Mutating a minibinder against flagellar FliJ

The target is the flagellar protein FliJ from Halieaceae, and the binder is a 73-residue minibinder. All structures and outcomes here come from computed models of the complex, and none is measured.

Target sequence: MKRSDRLKQVAGHMSEERDVASRKLVELRAEMDQAEQQLQGLKQYLASYQAELEQIQQEGVSSARLQNYTAFLGQLHEALQQQERKTRNARLMFERQMDVWYQARTHVRAVEKAADRRAVVELHSADKSEQRLQDDLSLYRLAAAKR

Starting design: MSPEIDLIRRMIDLLKELPPFLSPETVRKLLQALFPIFKEALEETEDMSPEEREEFRELFEEFMELYDEYFGE

The predicted pose of the binder on its target:
Amino acid sequence: MKRSDRLKQVAGHMSEERDVASRKLVELRAEMDQAEQQLQGLKQYLASYQAELEQIQQEGVSSARLQNYTAFLGQLHEALQQQERKTRNARLMFERQMDVWYQARTHVRAVEKAADRRAVVELHSADKSEQRLQDDLSLYRLAAAKR
Amino acid sequence: MSPEIDLIRRMIDLLKELPPFLSPETVRKLLQALFPIFKEALEETEDMSPEEREEFRELFEEFMELYDEYFGE
């Protein structure tokens, strides 16, 4: 088997790995987008809750009720912080997978170019071997003719 | 309708609309924070208008359904 054929087999395997990385990238993109959408929804709810709580405080509310409403607000802030970390992690996973995909793509391109260059060399060597055979046959005929 | 009843409605709506992205542990903590709000309001229902009492009763039923979902089996 020619060296260029072996290189093309390697490029095929690497192309399969690039395609796997691409499918993972699509999955992580969807997860990141969903997490960002959920984060924005929670931020909007928190802002609305705070505005309404401030209105209730201005109109007067018992200390016990205010304490309970403020405790719920605290839990919302904790949920927001958890969602912020989840969203940040989802973005990092997506960005890392972009690097994985880019490296795989770069490697496929490099091996494909190497295979193409080697195939050209192999074609040239085959032409050179054919030319040498023709030269040898011409010399043999010439030698035989002197006889 | 009082601002407090409106606020409780929004708390319940949050817990119905957003559970898919909140962990069950987080939802349980939010429900636990809501429980004293309902307990105290139950003791003061005589101060509510008939319309506010009906809304509160509906909210309490919705809360108990959520509570049973997360703290029941």
């Amino acid at each position: 088997m020619k060296r260029s054929d072996r290189l093309k087999q390697v490029a095929g395997h690497m192309s399969e790995e690039r395609d796997v990385a691409s499918r993972k990238l699509v999955e992580l993109r969807a997860e990141m987008d969903q997490a960002e959408q959920q984060l924005q929804g929670l931020k909007q709810y928190l802002a609305s809750y705070q505005a309404e709580l401030e209105q209730i405080q201005q109109e007067g509310v018992s200390s016990a009720r205010l304490q309970n409403y403020t405790a719920f607000l605290g839990q919302l802030h904790e949920a927001l912080q958890q969602q912020e970390r989840k969203t940040r992690n989802a973005r990092l996973m997506f960005e890392r997978q972009m690097d994985v995909w880019y490296q795989a793509r770069t490697h496929v391109r490099a091996v494909e170019k190497a295979a193409d260059r080697r195939a050209v060399v192999e074609l040239h060597s085959a032409d050179k071997s054919e030319q040498r055979l023709q030269d040898d046959l011409s010399l043999y005929r010439l030698a035989a003719a002197k006889r | 309708m009082s601002p407090e009843i409106d606020l409780i409605r929004r708390m319940i709506d949050l817990l119905k609309e957003l559970p898919p992205f909140l962990s069950p542990e987080t939802v349980r903590k939010l429900l636990q924070a809501l429980f004293p709000i309902f307990k105290e309001a139950l003791e003061e229902t005589e101060d509510m208008s008939p319309e506010e009492r009906e809304e509160f009763r509906e909210l309490f039923e919705e809360f108990m359904e959520l509570y049973d979902e997360y703290f029941g089996e």

The binder lays two helices against a largely helical face of FliJ. On its first helix, Leu7, Met11 and Leu14 meet a patch formed by target Tyr45, Tyr49, Ile56, Tyr69 and Phe72. On its second, Leu30, Ala33 and Ile37 cover a stretch from target Asn68 to Leu76. Between these helices, loop residue Phe21 touches target Gln38. Salt bridges join binder Glu4 and Glu44 to target Arg65, and binder Arg10 to target Glu52. Each mutant is made from the best design so far, the incumbent, and compared with it.

The first mutant carries I12V, and predicted binding improves. Neither isoleucine nor valine at this first-helix position keeps a steady contact with the target, so the contacts do not explain the gain from removing one carbon. This mutant becomes the incumbent.

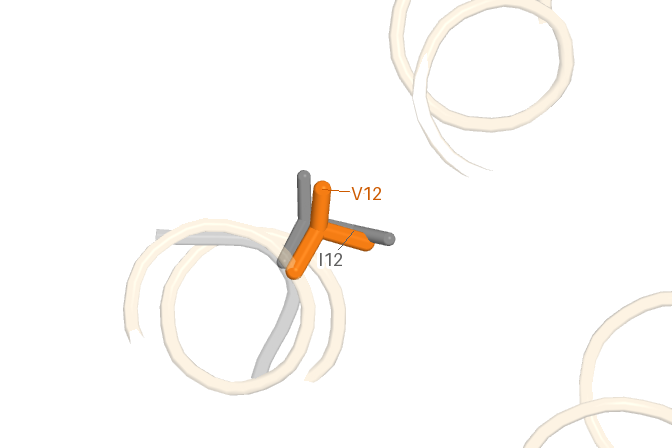
The binder's I12V site, with the old side chain gray and the new one orange; target residues, blue in the close-ups, are too distant to appear here. Here and below, any dashes link polar atoms that lie close in one sampled model; the text goes by what most predictions agree on, which may be fewer bonds.

With M11W and S23L, the predicted affinity falls sharply, and the mutant cannot be placed on the target with confidence. Binder Met11 lies against target Tyr49 and Phe72, while loop residue Ser23 only grazes target Gln82. A rigid indole may not fit where flexible methionine does, but this pair cannot separate that from the effect of the leucine.

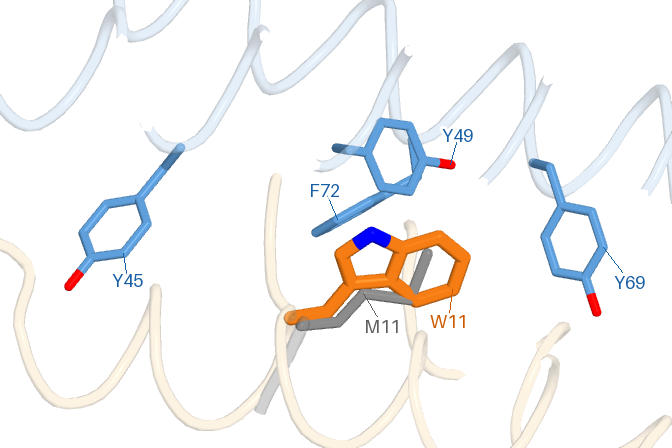
Binder M11W beside target Tyr45, Tyr49, Tyr69 and Phe72.

For R10K with F21H, modelled binding is about steady. Binder Lys10 preserves arginine's salt bridge to target Glu52 and hydrogen bond to Ser48, as suits another long, positive side chain. In the loop, histidine gives up phenylalanine's contact with target Leu42 but hydrogen-bonds to Gln38. The incumbent stays.

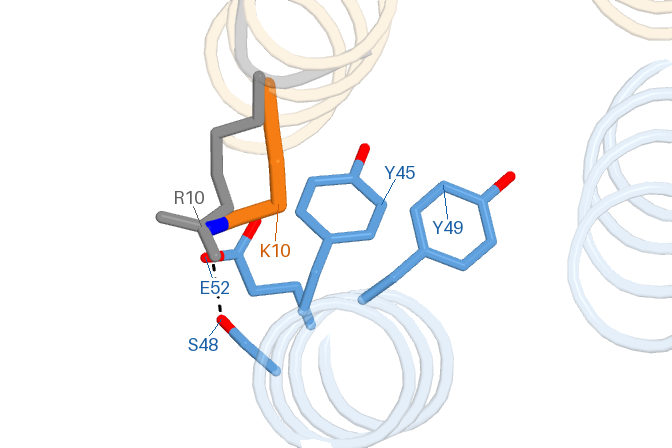
Binder R10K beside target Tyr45, Ser48, Tyr49 and Glu52.

When L14W and L30Q are combined, predicted binding suffers badly, and no reliable pose emerges. In the incumbent, Leu14 rests on target Tyr45, and Leu30 on target Phe72, Gln75 and Leu76. Added bulk at the first site or a polar amide at the mostly nonpolar second could each be responsible.

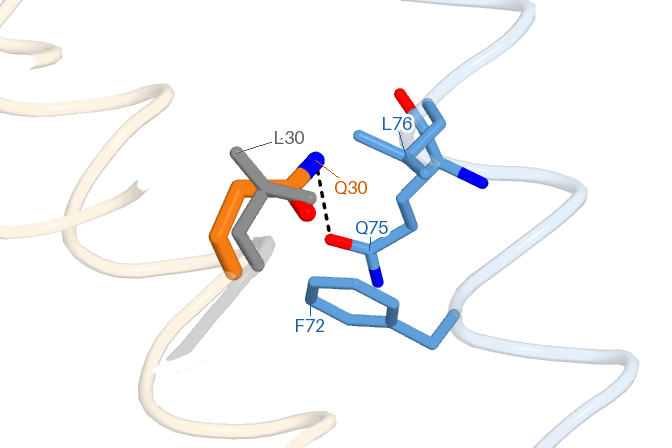
Binder L30Q beside target Phe72, Gln75 and Leu76.

With L7M and A33I, the computed affinity drops steeply, and the binding mode becomes uncertain. Binder Leu7 nestles among target Tyr49, Glu52, Ile56 and Tyr69, and Ala33 faces target Phe72. Both replacements are hydrophobic, which suggests a problem of shape. Isoleucine may crowd the ring that alanine accommodates, though neither mutation is tested alone.

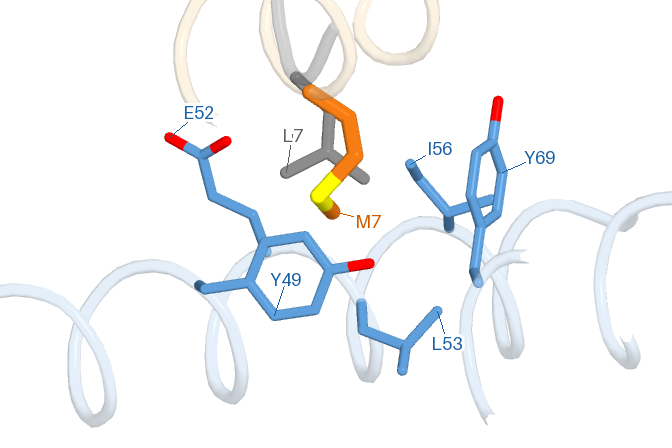
Binder L7M beside target Tyr49, Glu52, Leu53, Ile56 and Tyr69.

For L30N with P36T, predicted binding is far lower, again without a dependable pose. Binder Pro36, in the second helix, only brushes target Asn68, whereas Leu30 covers target Phe72 and Leu76. Both amides tried at position 30 belong to much poorer mutants. That suggests a need for a nonpolar side chain, although each comes with another mutation.

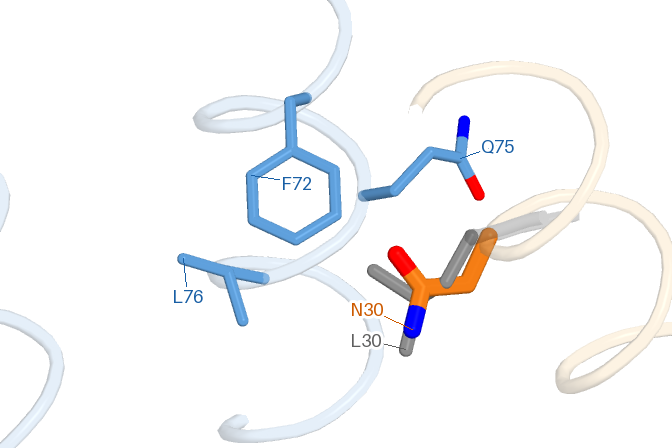
Binder L30N, overlaid on the earlier pose, beside target Phe72, Gln75 and Leu76.

With E4Y alone, modelled binding suffers heavily, and the complex is no longer confidently predicted. Binder Glu4, early in the first helix, lies against target Ile56 and Tyr69 and forms a salt bridge with Arg65. Tyrosine removes the charge and adds a large ring, and either could unsettle this end of the interface.

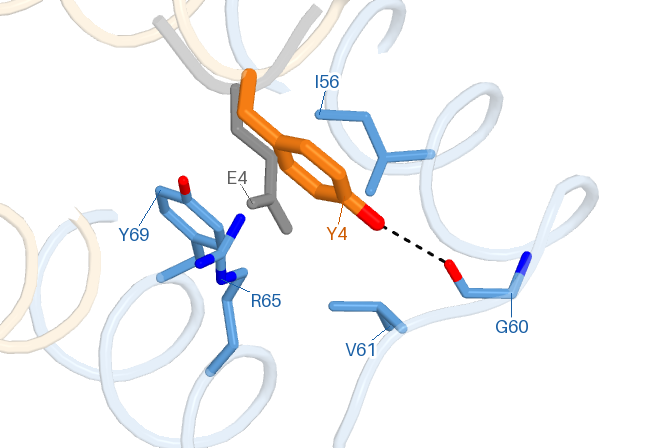
Binder E4Y beside target Ile56, Val61, Arg65 and Tyr69.

With M11W on its own, the predicted affinity falls sharply, leaving no trustworthy pose. Tryptophan is therefore enough to cause a loss like the earlier one, without S23L. Its double ring is probably too broad for the space that binder Met11 fills beside target Tyr49 and Phe72.

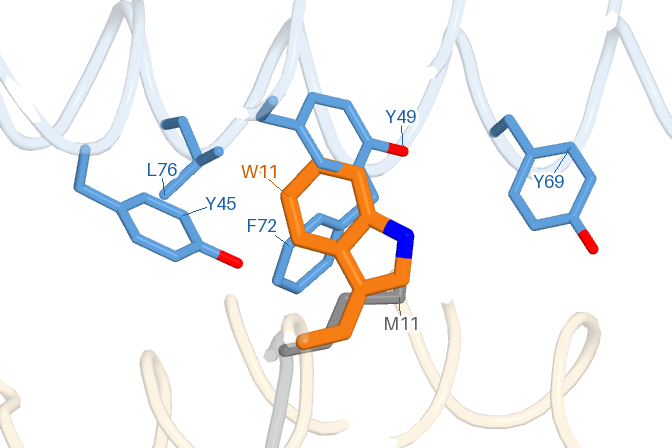
Binder M11W, overlaid on the earlier pose, beside target Tyr45, Tyr49, Tyr69, Phe72 and Leu76.

For M11F with F21L, computed binding is essentially level. Binder Phe11 keeps methionine's contact with target Phe72, leaves Tyr49, and settles against Tyr45 and Leu76. Binder Leu21 stays on target Gln38 and reaches Gln83 and Lys86 instead of Leu42. Position 11 can thus hold an aromatic ring, which points to size or shape as tryptophan's difficulty. The incumbent is unchanged.

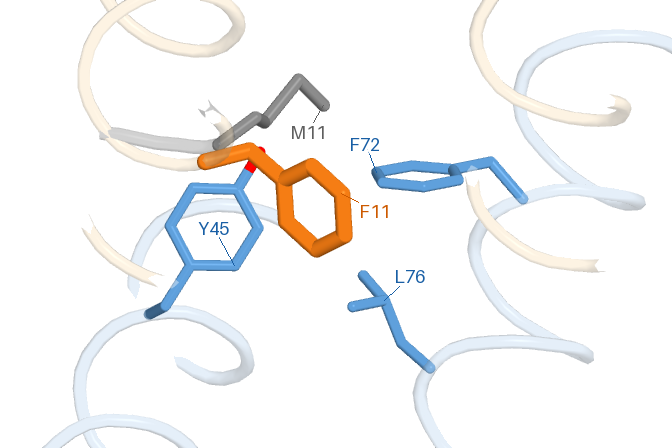
Binder M11F, with the old binder overlaid on the new pose, beside target Tyr45, Phe72 and Leu76.

In the case of L7H with F21N, predicted binding is largely unaffected, though the binder shifts. Binder His7 loses leucine's contacts with target Tyr49, Glu52 and Tyr69, retains Ile56 and hydrogen-bonds to Glu59. Binder Asn21 remains beside target Gln38. Binder Arg10 gains a salt bridge to target Glu59, but Glu4 loses its bridge to target Arg65, and binder Asp6 approaches the like charge of Glu59. These exchanges seem to cancel, and neither mutation is kept.

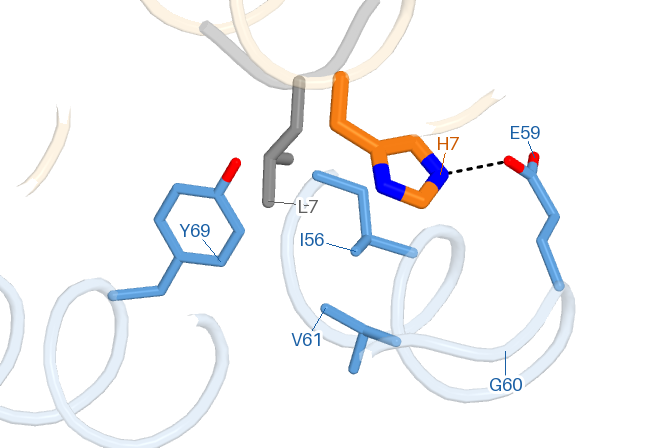
Binder L7H, with the old binder overlaid on the new pose, beside target Ile56, Glu59 and Tyr69.

With E17K and I37V, the predicted affinity rises. Binder Lys17, on the first helix, just reaches target Tyr45, where glutamate had no lasting contact. Binder Val37 covers target Asn68 and Tyr69 as isoleucine did. The pose shifts, bringing binder Arg10 into a salt bridge with target Glu59 and taking binder Pro3 off target Ile56. The gain may come from this reseating or from the charge reversal, but neither mutation can be credited alone. Both pass into the new incumbent.

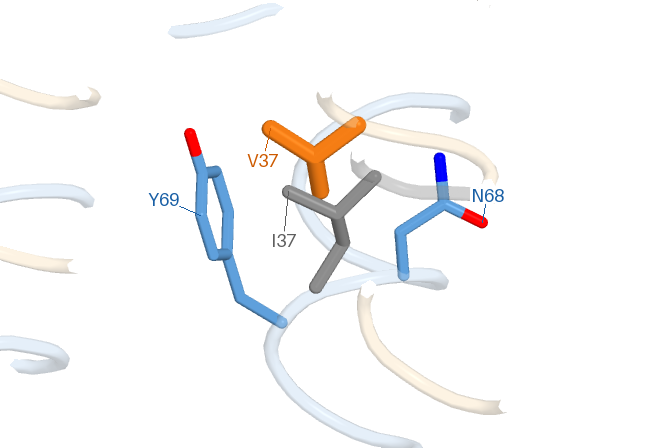
Binder I37V beside target Asn68 and Tyr69.

For E4Q with E40D, modelled binding is about steady. Both binder glutamates form salt bridges with target Arg65 in the incumbent. Neutral Gln4 now only skims that arginine, and the shorter Asp40 makes faint contact with target Asn68. These bridges appear dispensable here, so lost charge alone is an unlikely explanation for E4Y. The incumbent stands.

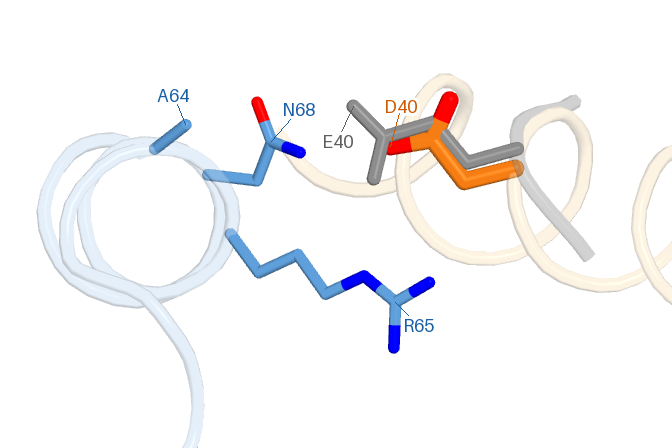
Binder E40D beside target Ala64, Arg65 and Asn68.

When E4Q is paired with L14I, predicted binding suffers. Binder Gln4 replaces the salt bridge to target Arg65 with a hydrogen bond. Binder Ile14 keeps leucine's contact with target Tyr49, leaves Glu52, and lies against Tyr45 and Leu76. Binder Arg10 also loses its bridge to target Glu59. Weaker charge pairing may contribute, but the contacts do not single out a cause.

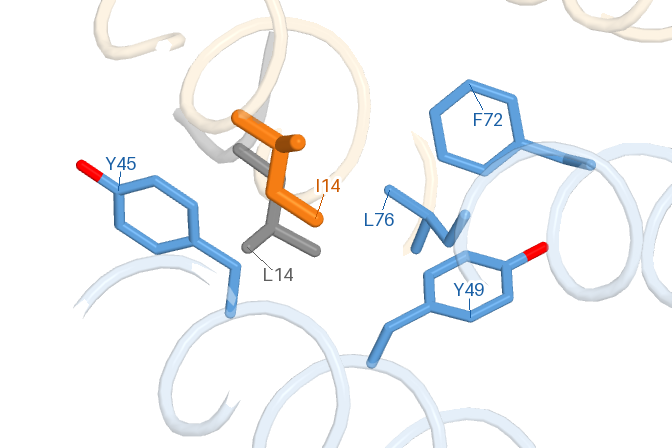
Binder L14I, with the old binder overlaid on the new pose, beside target Tyr45, Tyr49, Phe72 and Leu76.

With L18F and F21S, the computed affinity falls. In the binder's loop, Leu18 rests on target Tyr45, whereas Phe18 hardly reaches target Gly41. Binder Ser21 keeps target Gln38 but gives up phenylalanine's contacts with Leu42 and Gln83, and the pose moves. The loop seems to lose packing at both sites without gaining polar bonds in return.

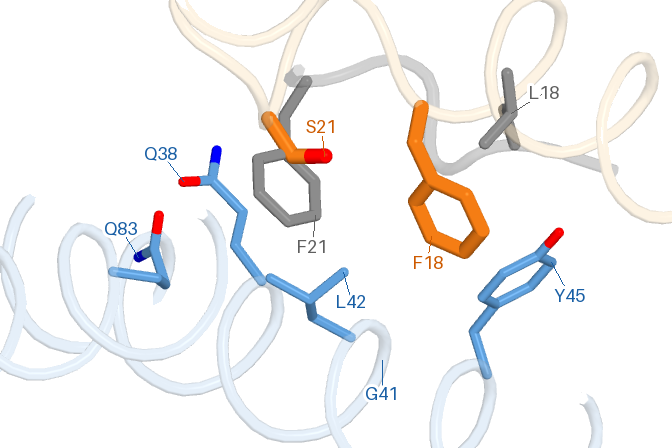
Binder L18F and F21S beside target Gln38, Gly41, Leu42, Tyr45 and Gln83.

For L14I with F21S, predicted binding is higher. Binder Ile14 moves from leucine's contacts with target Tyr49 and Glu52 to pack against Tyr45 and Leu76. In place of phenylalanine's packing, Ser21 now hydrogen-bonds to target Gln83 and makes a backbone hydrogen bond with Lys86. As the pose shifts, binder Pro3 and Glu4 return to target Ile56, while Arg10 leaves target Glu59. Each mutation has appeared in a poorer mutant with a different partner, so the benefit may depend on their combination. This pair joins the incumbent.

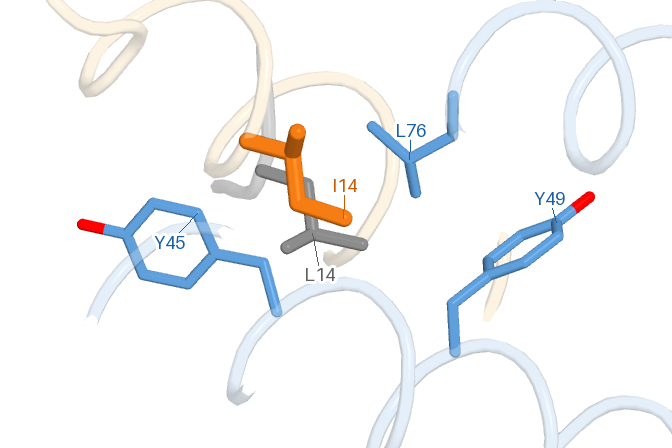
Binder L14I, with the old binder overlaid on the new pose, beside target Tyr45, Tyr49 and Leu76.

As for M11I with L34A, modelled binding barely changes. Binder Ile11 holds target Tyr49 and Phe72 but loses methionine's contact with Tyr69. On the second helix, Ala34 still touches target Phe72, as leucine did. Binder Leu15 also reaches that ring, perhaps compensating for the smaller side chain. Neither mutation is adopted.

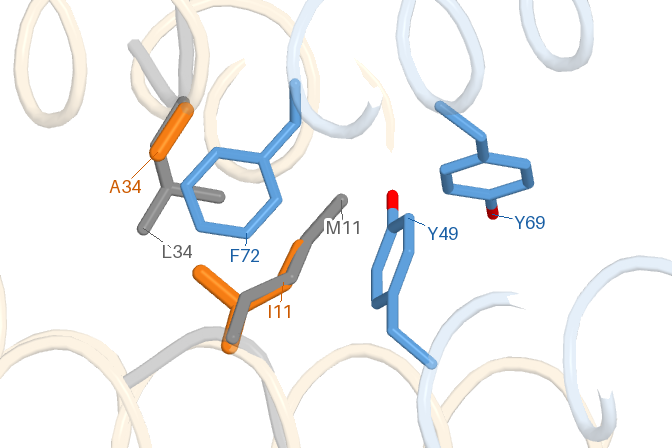
Binder M11I and L34A beside target Tyr49, Tyr69 and Phe72.

The best design overall carries I12V, L14I, E17K, F21S and I37V. It is predicted to bind far better than the start, with a confidently modelled interface.

Final design: MSPEIDLIRRMVDILKKLPPSLSPETVRKLLQALFPVFKEALEETEDMSPEEREEFRELFEEFMELYDEYFGE

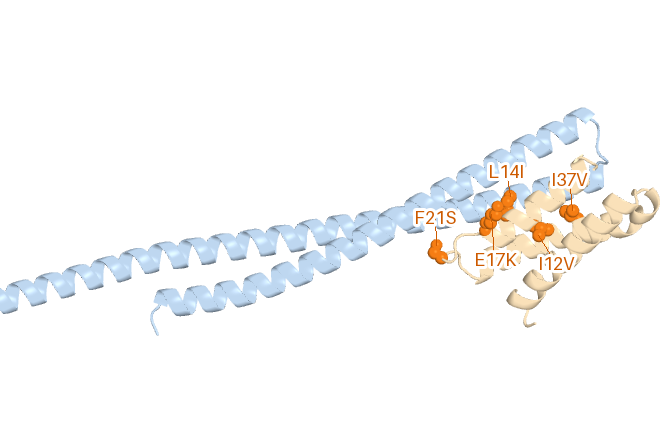
The final complex, with the target pale blue, the binder pale orange and the side chains that differ from the start as orange spheres.

The predictions favor a binder that covers target Tyr45, Tyr49, Ile56, Tyr69, Phe72 and Leu76 with moderately sized nonpolar side chains. In this design, Leu7, Met11, Ile14, Leu30, Ala33, Leu34 and Val37 do that work. Binder position 11 also accepts phenylalanine or isoleucine in the pairs tried, and position 7 accepts histidine in a shifted pose.

Around this core, the models favor a positive residue at binder position 10 facing target Glu52. Glutamates at binder positions 4 and 44 pair with target Arg65, although the charge at position 4 is not always needed. The binder's loop tolerates variety at position 21, with serine bonding to target Gln83 and Lys86 when combined with Ile14.

The clearest things to avoid are tryptophan at binder position 11 and tyrosine at position 4, each enough alone to cause a large predicted loss. Amides at position 30, tryptophan at 14, phenylalanine at 18 and the pairing of Met7 with Ile33 are also disfavored, though that evidence comes only from double mutants.